# Side-chain changes in a minibinder against an EssD-like domain

The target is a type VII secretion system protein EssD-like domain-containing protein from Pseudomonadota, possibly a single domain of it: MGLSDSGLHAKYRHNENGSLKSATAKIRTEDLGKGTSTNSSSRIFARNLGCEGDDAGHAIGNRLGGSGGKSNVFPQAPSVNRGEFRDFEGDVAESVKRGSNVIVRVVPQYDEGSTRPHSILYQARVDGSTESRIFLNPCSCNC

The starting design is a 65-residue minibinder: MRRLTDAEIRRALDRFAAEFDRFLVRNGISDEELDEQLERPDGERTVAGRFLRGLPALYRWLRRQ

A model of the two together, with the target as the first chain:
């Protein structure tokens, strides 16, 4: 079961509590712009795992071909979703547009027993060279 | 402890991430092996997982600023 809702070559793993454990995808030029928006089901899913006010954040970005469905979302602070995380996705998209071989890995990080990630490890492998980036996921609720 | 600027926070996170990348290279951990380690139910006990256990402490430290 390697296909995503968008046809992207993606692999998702989830923890027993339902939270996203990892998302890995090879991003091809034909995947760009082919992602789908979140829907009410995936937004409810993300809020149940996180807190009120969280976005249902794409692990594999919408602009990279990522699905808006439950398999590819995690509870994400809006300020991060719309800021540094989005900017990095743009850098990845540029590499894909240039014809680079791009594999991304998104690994939310959790405290023991938690369903809301405190941070996200994002790796981009561009033509065999790996760059890791870490994004905080501050909670505005009573977490 | 004084409050860290956004730039200082970004630098701390970037430093940790760069150390992780160097750790992977130094230990010969391939993409496939990293996938396997991170996806395991006991992933926090793997070599890569143990390195990443430094991140909750860093996050809690940054959060208190």
């Amino acid at each position: 079961m390697g296909l995503s809702d968008s046809g992207l070559h993606a692999k998702y793993r989830h923890n027993e509590n339902g939270s996203l454990k990892s998302a890995t995808a090879k991003i091809r030029t034909e995947d760009l712009g082919k992602g789908t928006s979140t829907n009410s089901s995936s937004r409810i899913f993300a809020r149940n795992l996180g807190c009120e006010g969280d976005d249902a954040g794409h692990a594999i970005g919408n602009r990279l071909g990522g699905s808006g469905g439950k398999s590819n979302v995690f509870p994400q602070a809006p300020s991060v979703n719309r800021g540094e995380f989005r900017d990095f996705e743009g850098d990845v998209a540029e590499s894909v547009k240039r014809g680079s071989n791009v594999i991304v890995r998104v690994v939310p990080q959790y405290d023991e027993g938690s369903t809301r990630p405190h941070s996200i490890l994002y790796q981009a492998r561009v033509d065999g060279s790996t760059e890791s980036r870490i994004f905080l996921n501050p909670c505005s609720c009573n977490c | 402890m004084r409050r860290l600027t956004d730039a200082e926070i970004r630098r701390a996170l970037d430093r940790f991430a760069a150390e992780f990348d160097r750790f992977l290279v130094r230990n010969g951990i391939s993409d496939e092996e990293l996938d396997e380690q991170l996806e395991r139910p006991d992933g926090e006990r793997t070599v890569a997982g143990r390195f990443l256990r430094g991140l909750p402490a860093l996050y809690r430290w940054l959060r208190r600023q």

The site lies mostly on the target's β-strands. Binder helix 1 runs along target residues Glu131 to Leu136, helix 2 faces the target's basic Lys11, Arg13, Lys21, Arg105 and Arg125, and helix 3 covers target Gln109, His118 and Leu121. All structures and outcomes below are computed from predicted interfaces rather than measured. Each round modifies the best design so far and is compared with it.

Round 1. Leu52Val + Arg63Ser is predicted to be strongly deleterious. Binder Leu52 rests against target Leu121, which the shorter valine only grazes, and the salt bridge from binder Glu39 to target Lys11 disappears. Position 63 has no stable contact in either form, so lost packing at 52 is the likelier cause, though the changes are not separated.

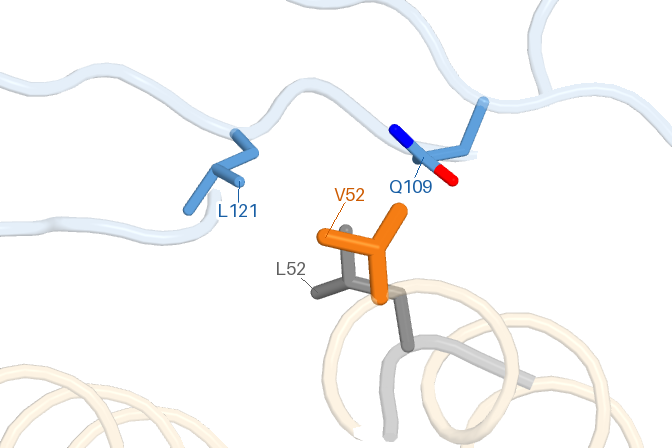
Leu52Val beside target Gln109 and Leu121, with the old side chain gray, the new one orange and target residues blue. These views use one predicted model apiece and draw its polar contacts as dashes; only those that persist from model to model count as bonds in the text.

Round 2. Asp14Asn ranks worse. The aspartate only brushes target Arg133, whereas asparagine hydrogen-bonds to the backbone of target Ile134. Binder Arg10 loses its own bond to that backbone and binder Phe16 loses its packing there, so the new bond may simply displace other interactions.

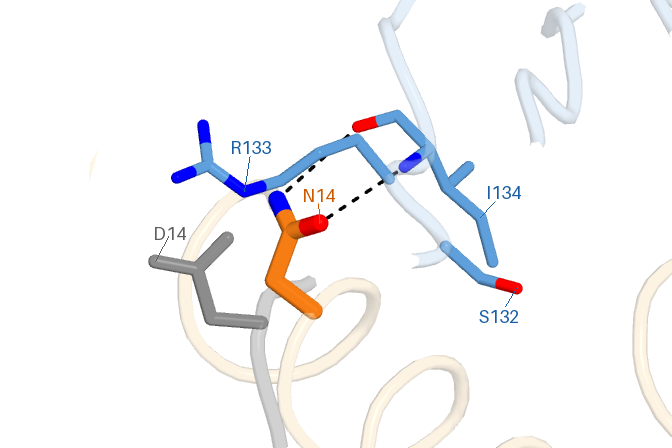
Asp14Asn with target Ser132, Arg133 and Ile134.

Round 3. Arg10His + Leu24Ile is expected to hurt. Histidine keeps neither the arginine's salt bridge with target Glu84 nor its bond to the target Ile134 backbone, and position 24 loses a glancing contact with target Gln123. A shorter, mostly uncharged residue at 10 plausibly contributes, but either change could be responsible.

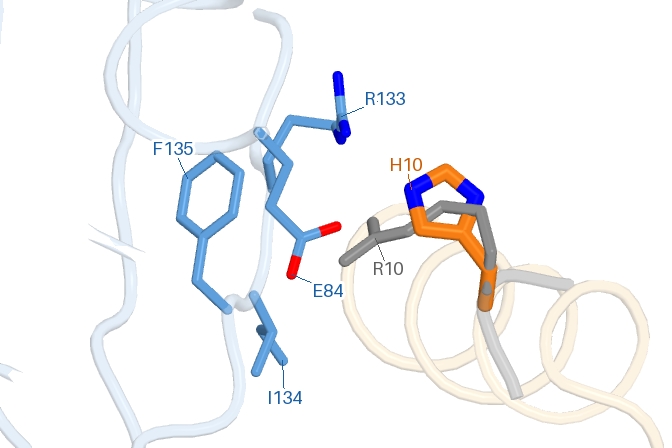
Arg10His with target Glu84, Arg133, Ile134 and Phe135.

Round 4. Ala17Val + Asp35Ala is far less likely to bind, by the model. Binder Ala17 fits against target Ser132 and Ile134; with valine, that packing loosens and the binder sits differently. Alanine at 35 touches target Arg105 but cannot preserve the salt bridge. Both crowding and lost charge pairing may matter.

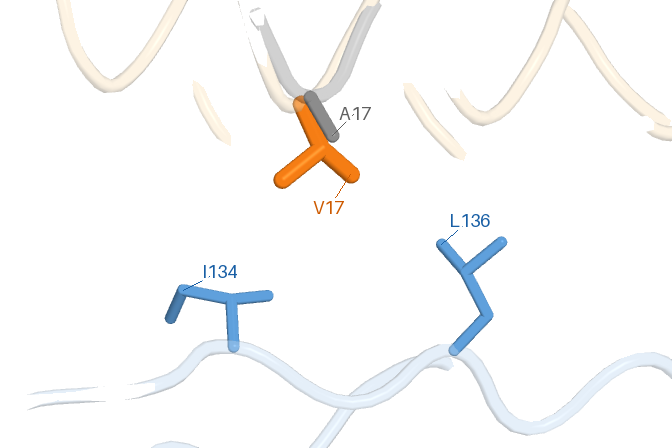
Ala17Val near target Ile134 and Leu136, with the old binder laid onto the new pose.

Round 5. Leu13Val is predicted to weaken binding greatly. Both side chains contact target Ile134 and Leu136, so the contacts do not explain the drop. Valine's shorter reach and lower helix propensity are possible reasons.

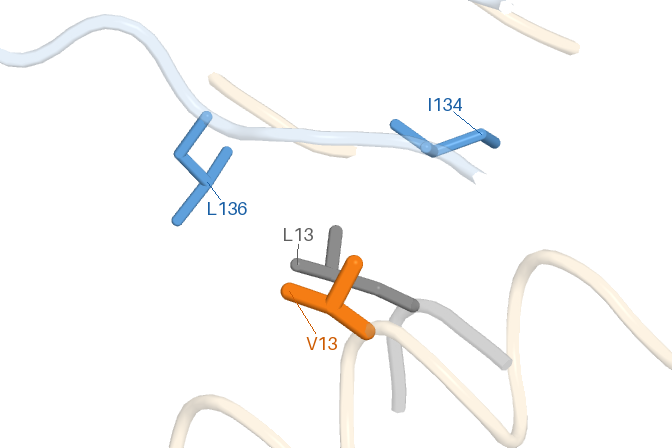
Leu13Val with target Ile134 and Leu136.

Round 6. Ala17Trp ranks far worse. The variant cannot be placed reliably on the target. Together with round 4, this suggests that the space alanine occupies against target Ser132 and Ile134 has little room for a larger side chain.

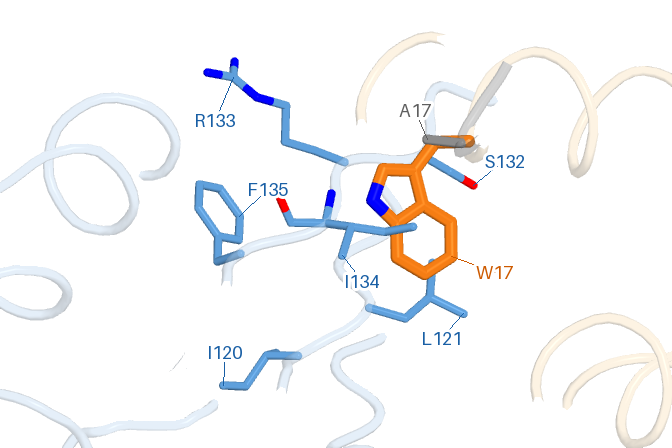
Ala17Trp laid onto the earlier pose, near target Leu121, Ser132 and Ile134.

Round 7. Asp31Phe is predicted to be beneficial and is carried forward. The aspartate's salt bridge with target Arg125 gives way to packing across target Ile103, Val104, Arg105, Gln123 and Arg125. Long polar side chains have nonpolar stems, and covering them with a ring appears to be worth more here than pairing charges. Elsewhere, binder Asp14 gains a hydrogen bond to the target Ile134 backbone.

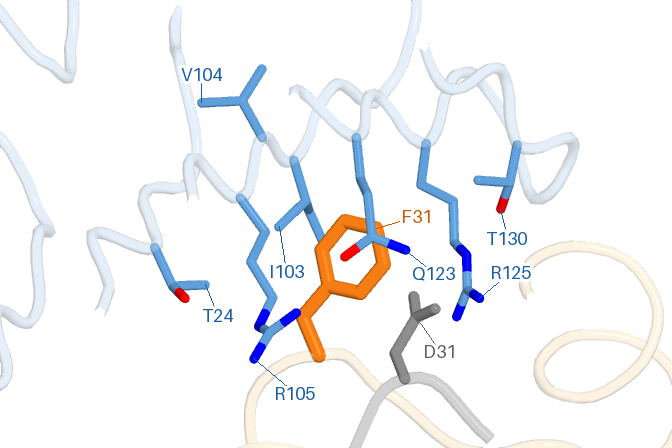
Asp31Phe among target Ile103, Val104, Arg105, Gln123 and Arg125.

Round 8. Arg10Gln is predicted to weaken binding. Glutamine bonds to the target Ile134 backbone but forfeits the salt bridge with target Glu84. As with histidine, the result suggests that a long, positive side chain is useful here, despite the like charge of target Arg133 nearby.

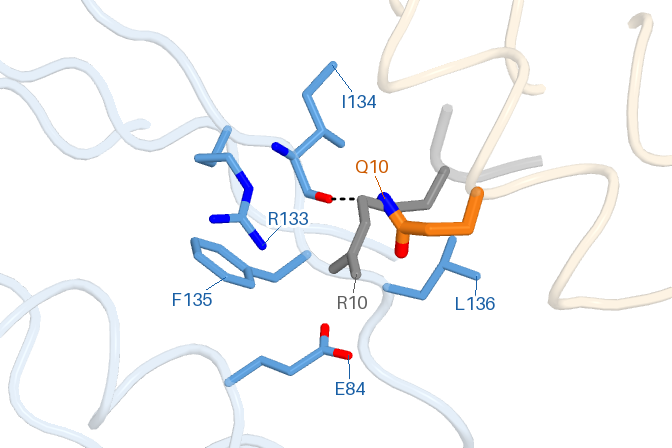
Arg10Gln with target Glu84, Arg133 and Ile134.

Round 9. Asp14Ser + Leu55Gly is expected to hurt badly. Serine drops the bond to the target Ile134 backbone, and glycine removes the leucine's packing against target Gln109 and Ile134. Glycine may also destabilize helix 3, but the share of each change is unknown.

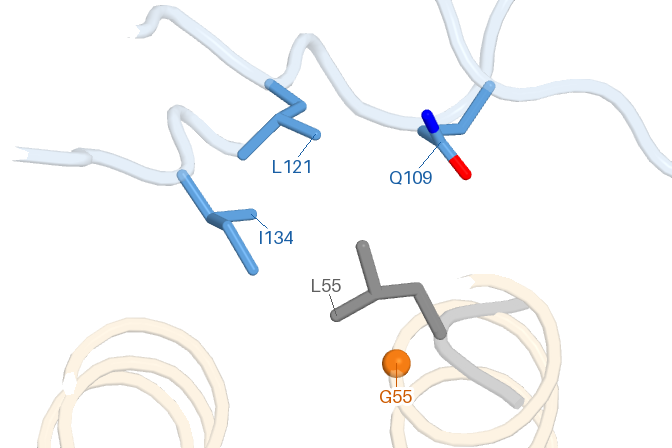
Leu55Gly with target Gln109, Leu121 and Ile134.

Round 10. Leu52Trp + Tyr59Ser ranks much worse. Tryptophan lies against target Val107 and Leu121, where leucine by now makes only light contact. Serine replaces the tyrosine's packing against target His118 with a hydrogen bond, and new salt bridges appear elsewhere. These gains do not explain the result; the lost ring at 59 or the bulk at 52 may outweigh them.

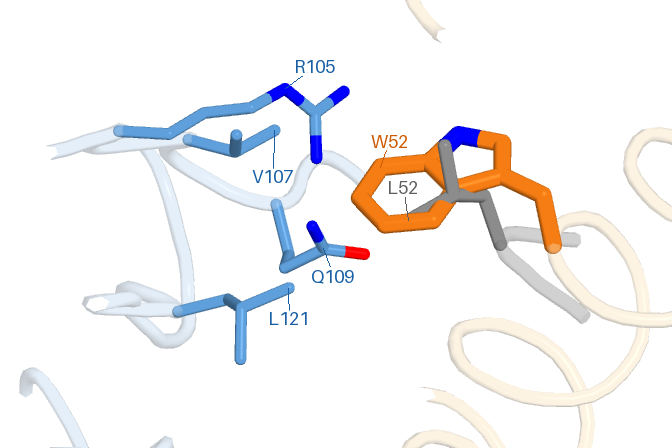
Leu52Trp with target Arg105, Val107, Gln109 and Leu121.

Round 11. Glu39Tyr + Arg60His is predicted to be highly deleterious. Tyrosine contacts target Arg13 and Lys21 but lacks the glutamate's salt bridge with Arg13. Histidine reduces a salt bridge with target Asp111 to a hydrogen bond, and binder Asp35 also loses its pairing with target Arg13. Poorer charge complementarity is a likely explanation.

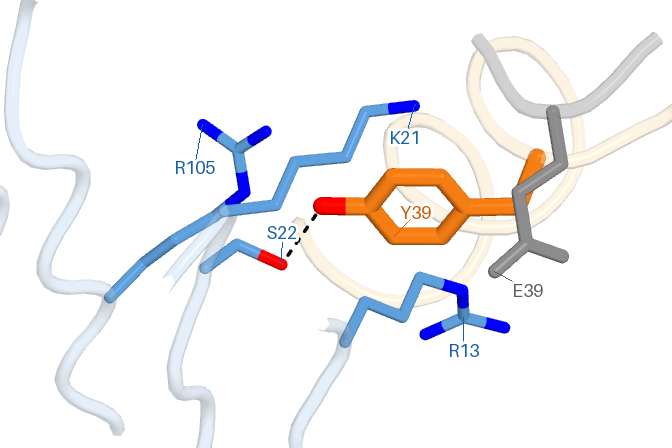
Glu39Tyr with target Arg13, Lys21, Ser22 and Arg105.

Round 12. Leu24Ala makes binding much less likely, by the model. Leucine only skims target Gln123 and Arg125, and alanine still skims the latter, so direct contacts explain little. The leucine may instead support the packing of the binder's own helices.

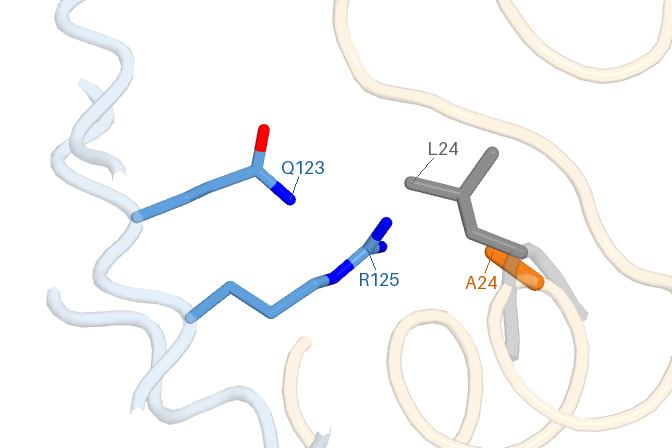
Leu24Ala with target Gln123 and Arg125.

Round 13. Asp14Gln + Val25Glu is expected to help, and both changes join Phe31 in the best design so far. Glutamine keeps the bond to the target Ile134 backbone and adds packing against target Arg133 and Ile134. Glutamate turns the valine's marginal contact with target Thr130 into packing and hydrogen bonds to its backbone and side chain. Either change, or both, may supply the gain.

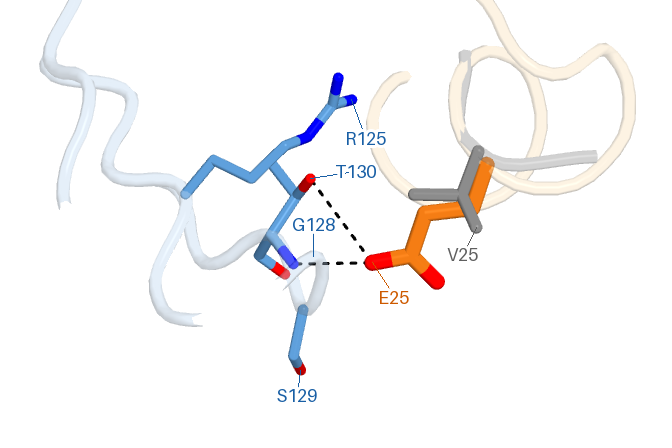
Val25Glu with target Arg125, Gly128, Ser129 and Thr130.

Round 14. Gln14Val ranks worse. Valine still meets target Ile134, but its side chain cannot hydrogen-bond to the backbone and no longer reaches target Arg133. Given the earlier asparagine result, glutamine seems to suit this position through length as well as polarity.

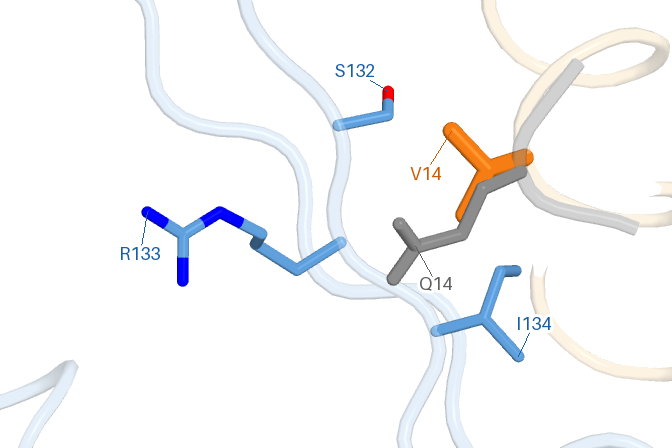
Gln14Val with target Ser132, Arg133 and Ile134.

Round 15. Phe20Leu + Asp21His is predicted to weaken binding sharply. Leucine retains little of the phenylalanine's contact with target Gln123. Histidine engages target Thr130 and Glu131 but gives up the aspartate's hydrogen bonds to the backbone and side chain of target Ser132. Those bonds may anchor helix 1, although their role is not isolated.

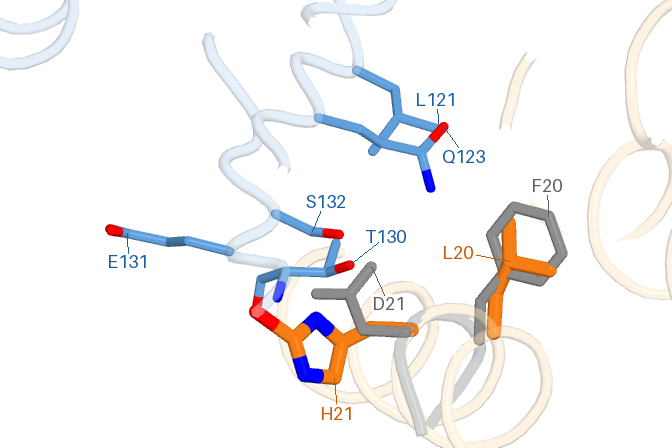
Phe20Leu + Asp21His with target Gln123, Thr130, Glu131 and Ser132.

Round 16. Pro56Arg is predicted to strengthen binding and is kept. Proline sits loosely by target Gln109, Tyr110 and His118, whereas arginine hydrogen-bonds to Gln109. Removing a proline may also make helix 3 more regular. Helix 2 gains contacts while helix 1 loses some, so the benefit need not be purely local.

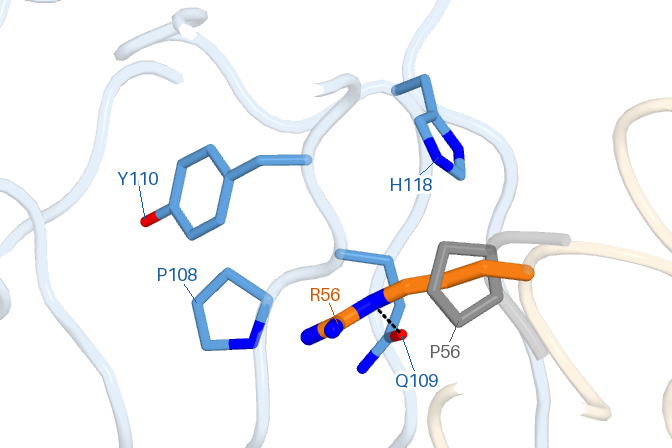
Pro56Arg with target Pro108, Gln109, Tyr110 and His118.

The best design overall carries Asp14Gln + Val25Glu + Asp31Phe + Pro56Arg, ranks far better than the start and has a confidently predicted interface: MRRLTDAEIRRALQRFAAEFDRFLERNGISFEELDEQLERPDGERTVAGRFLRGLRALYRWLRRQ

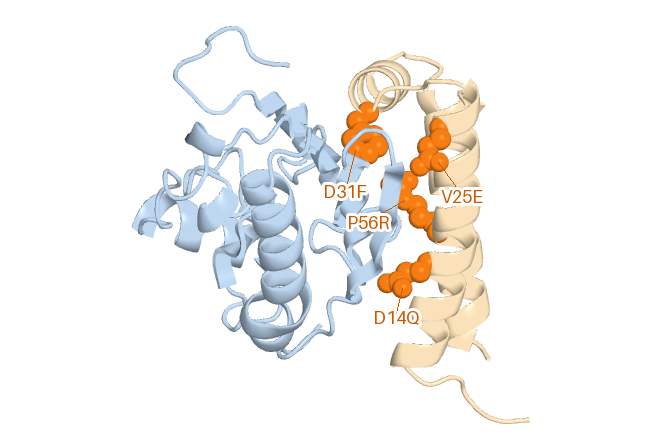
The final complex, with the target pale blue, the binder pale orange and the changed side chains as orange spheres.

The predictions favor a binder that combines hydrogen bonds and nonpolar packing along the target strand from Thr130 to Leu136. On binder helix 1, this means arginine at 10 for target Glu84, leucine at 13, a long polar side chain at 14 and a small one at 17. Binder Asp21 and Glu25 bond to the same strand, though the evidence for them comes from paired changes. Leucine at 24 is favored despite its sparse target contact.

On helix 2, the predictions favor an aromatic ring at 31, over target Ile103 and its neighbors, and probably acidic residues at 35 and 39 facing target Arg13, Lys21 and Arg105. On helix 3, they prefer arginine to proline at 56, while paired changes support keeping leucines at 52 and 55 and tyrosine at 59. They disfavor bulk at binder position 17, shortened leucines, and the loss of a salt bridge unless broad packing replaces it, as it does at 31.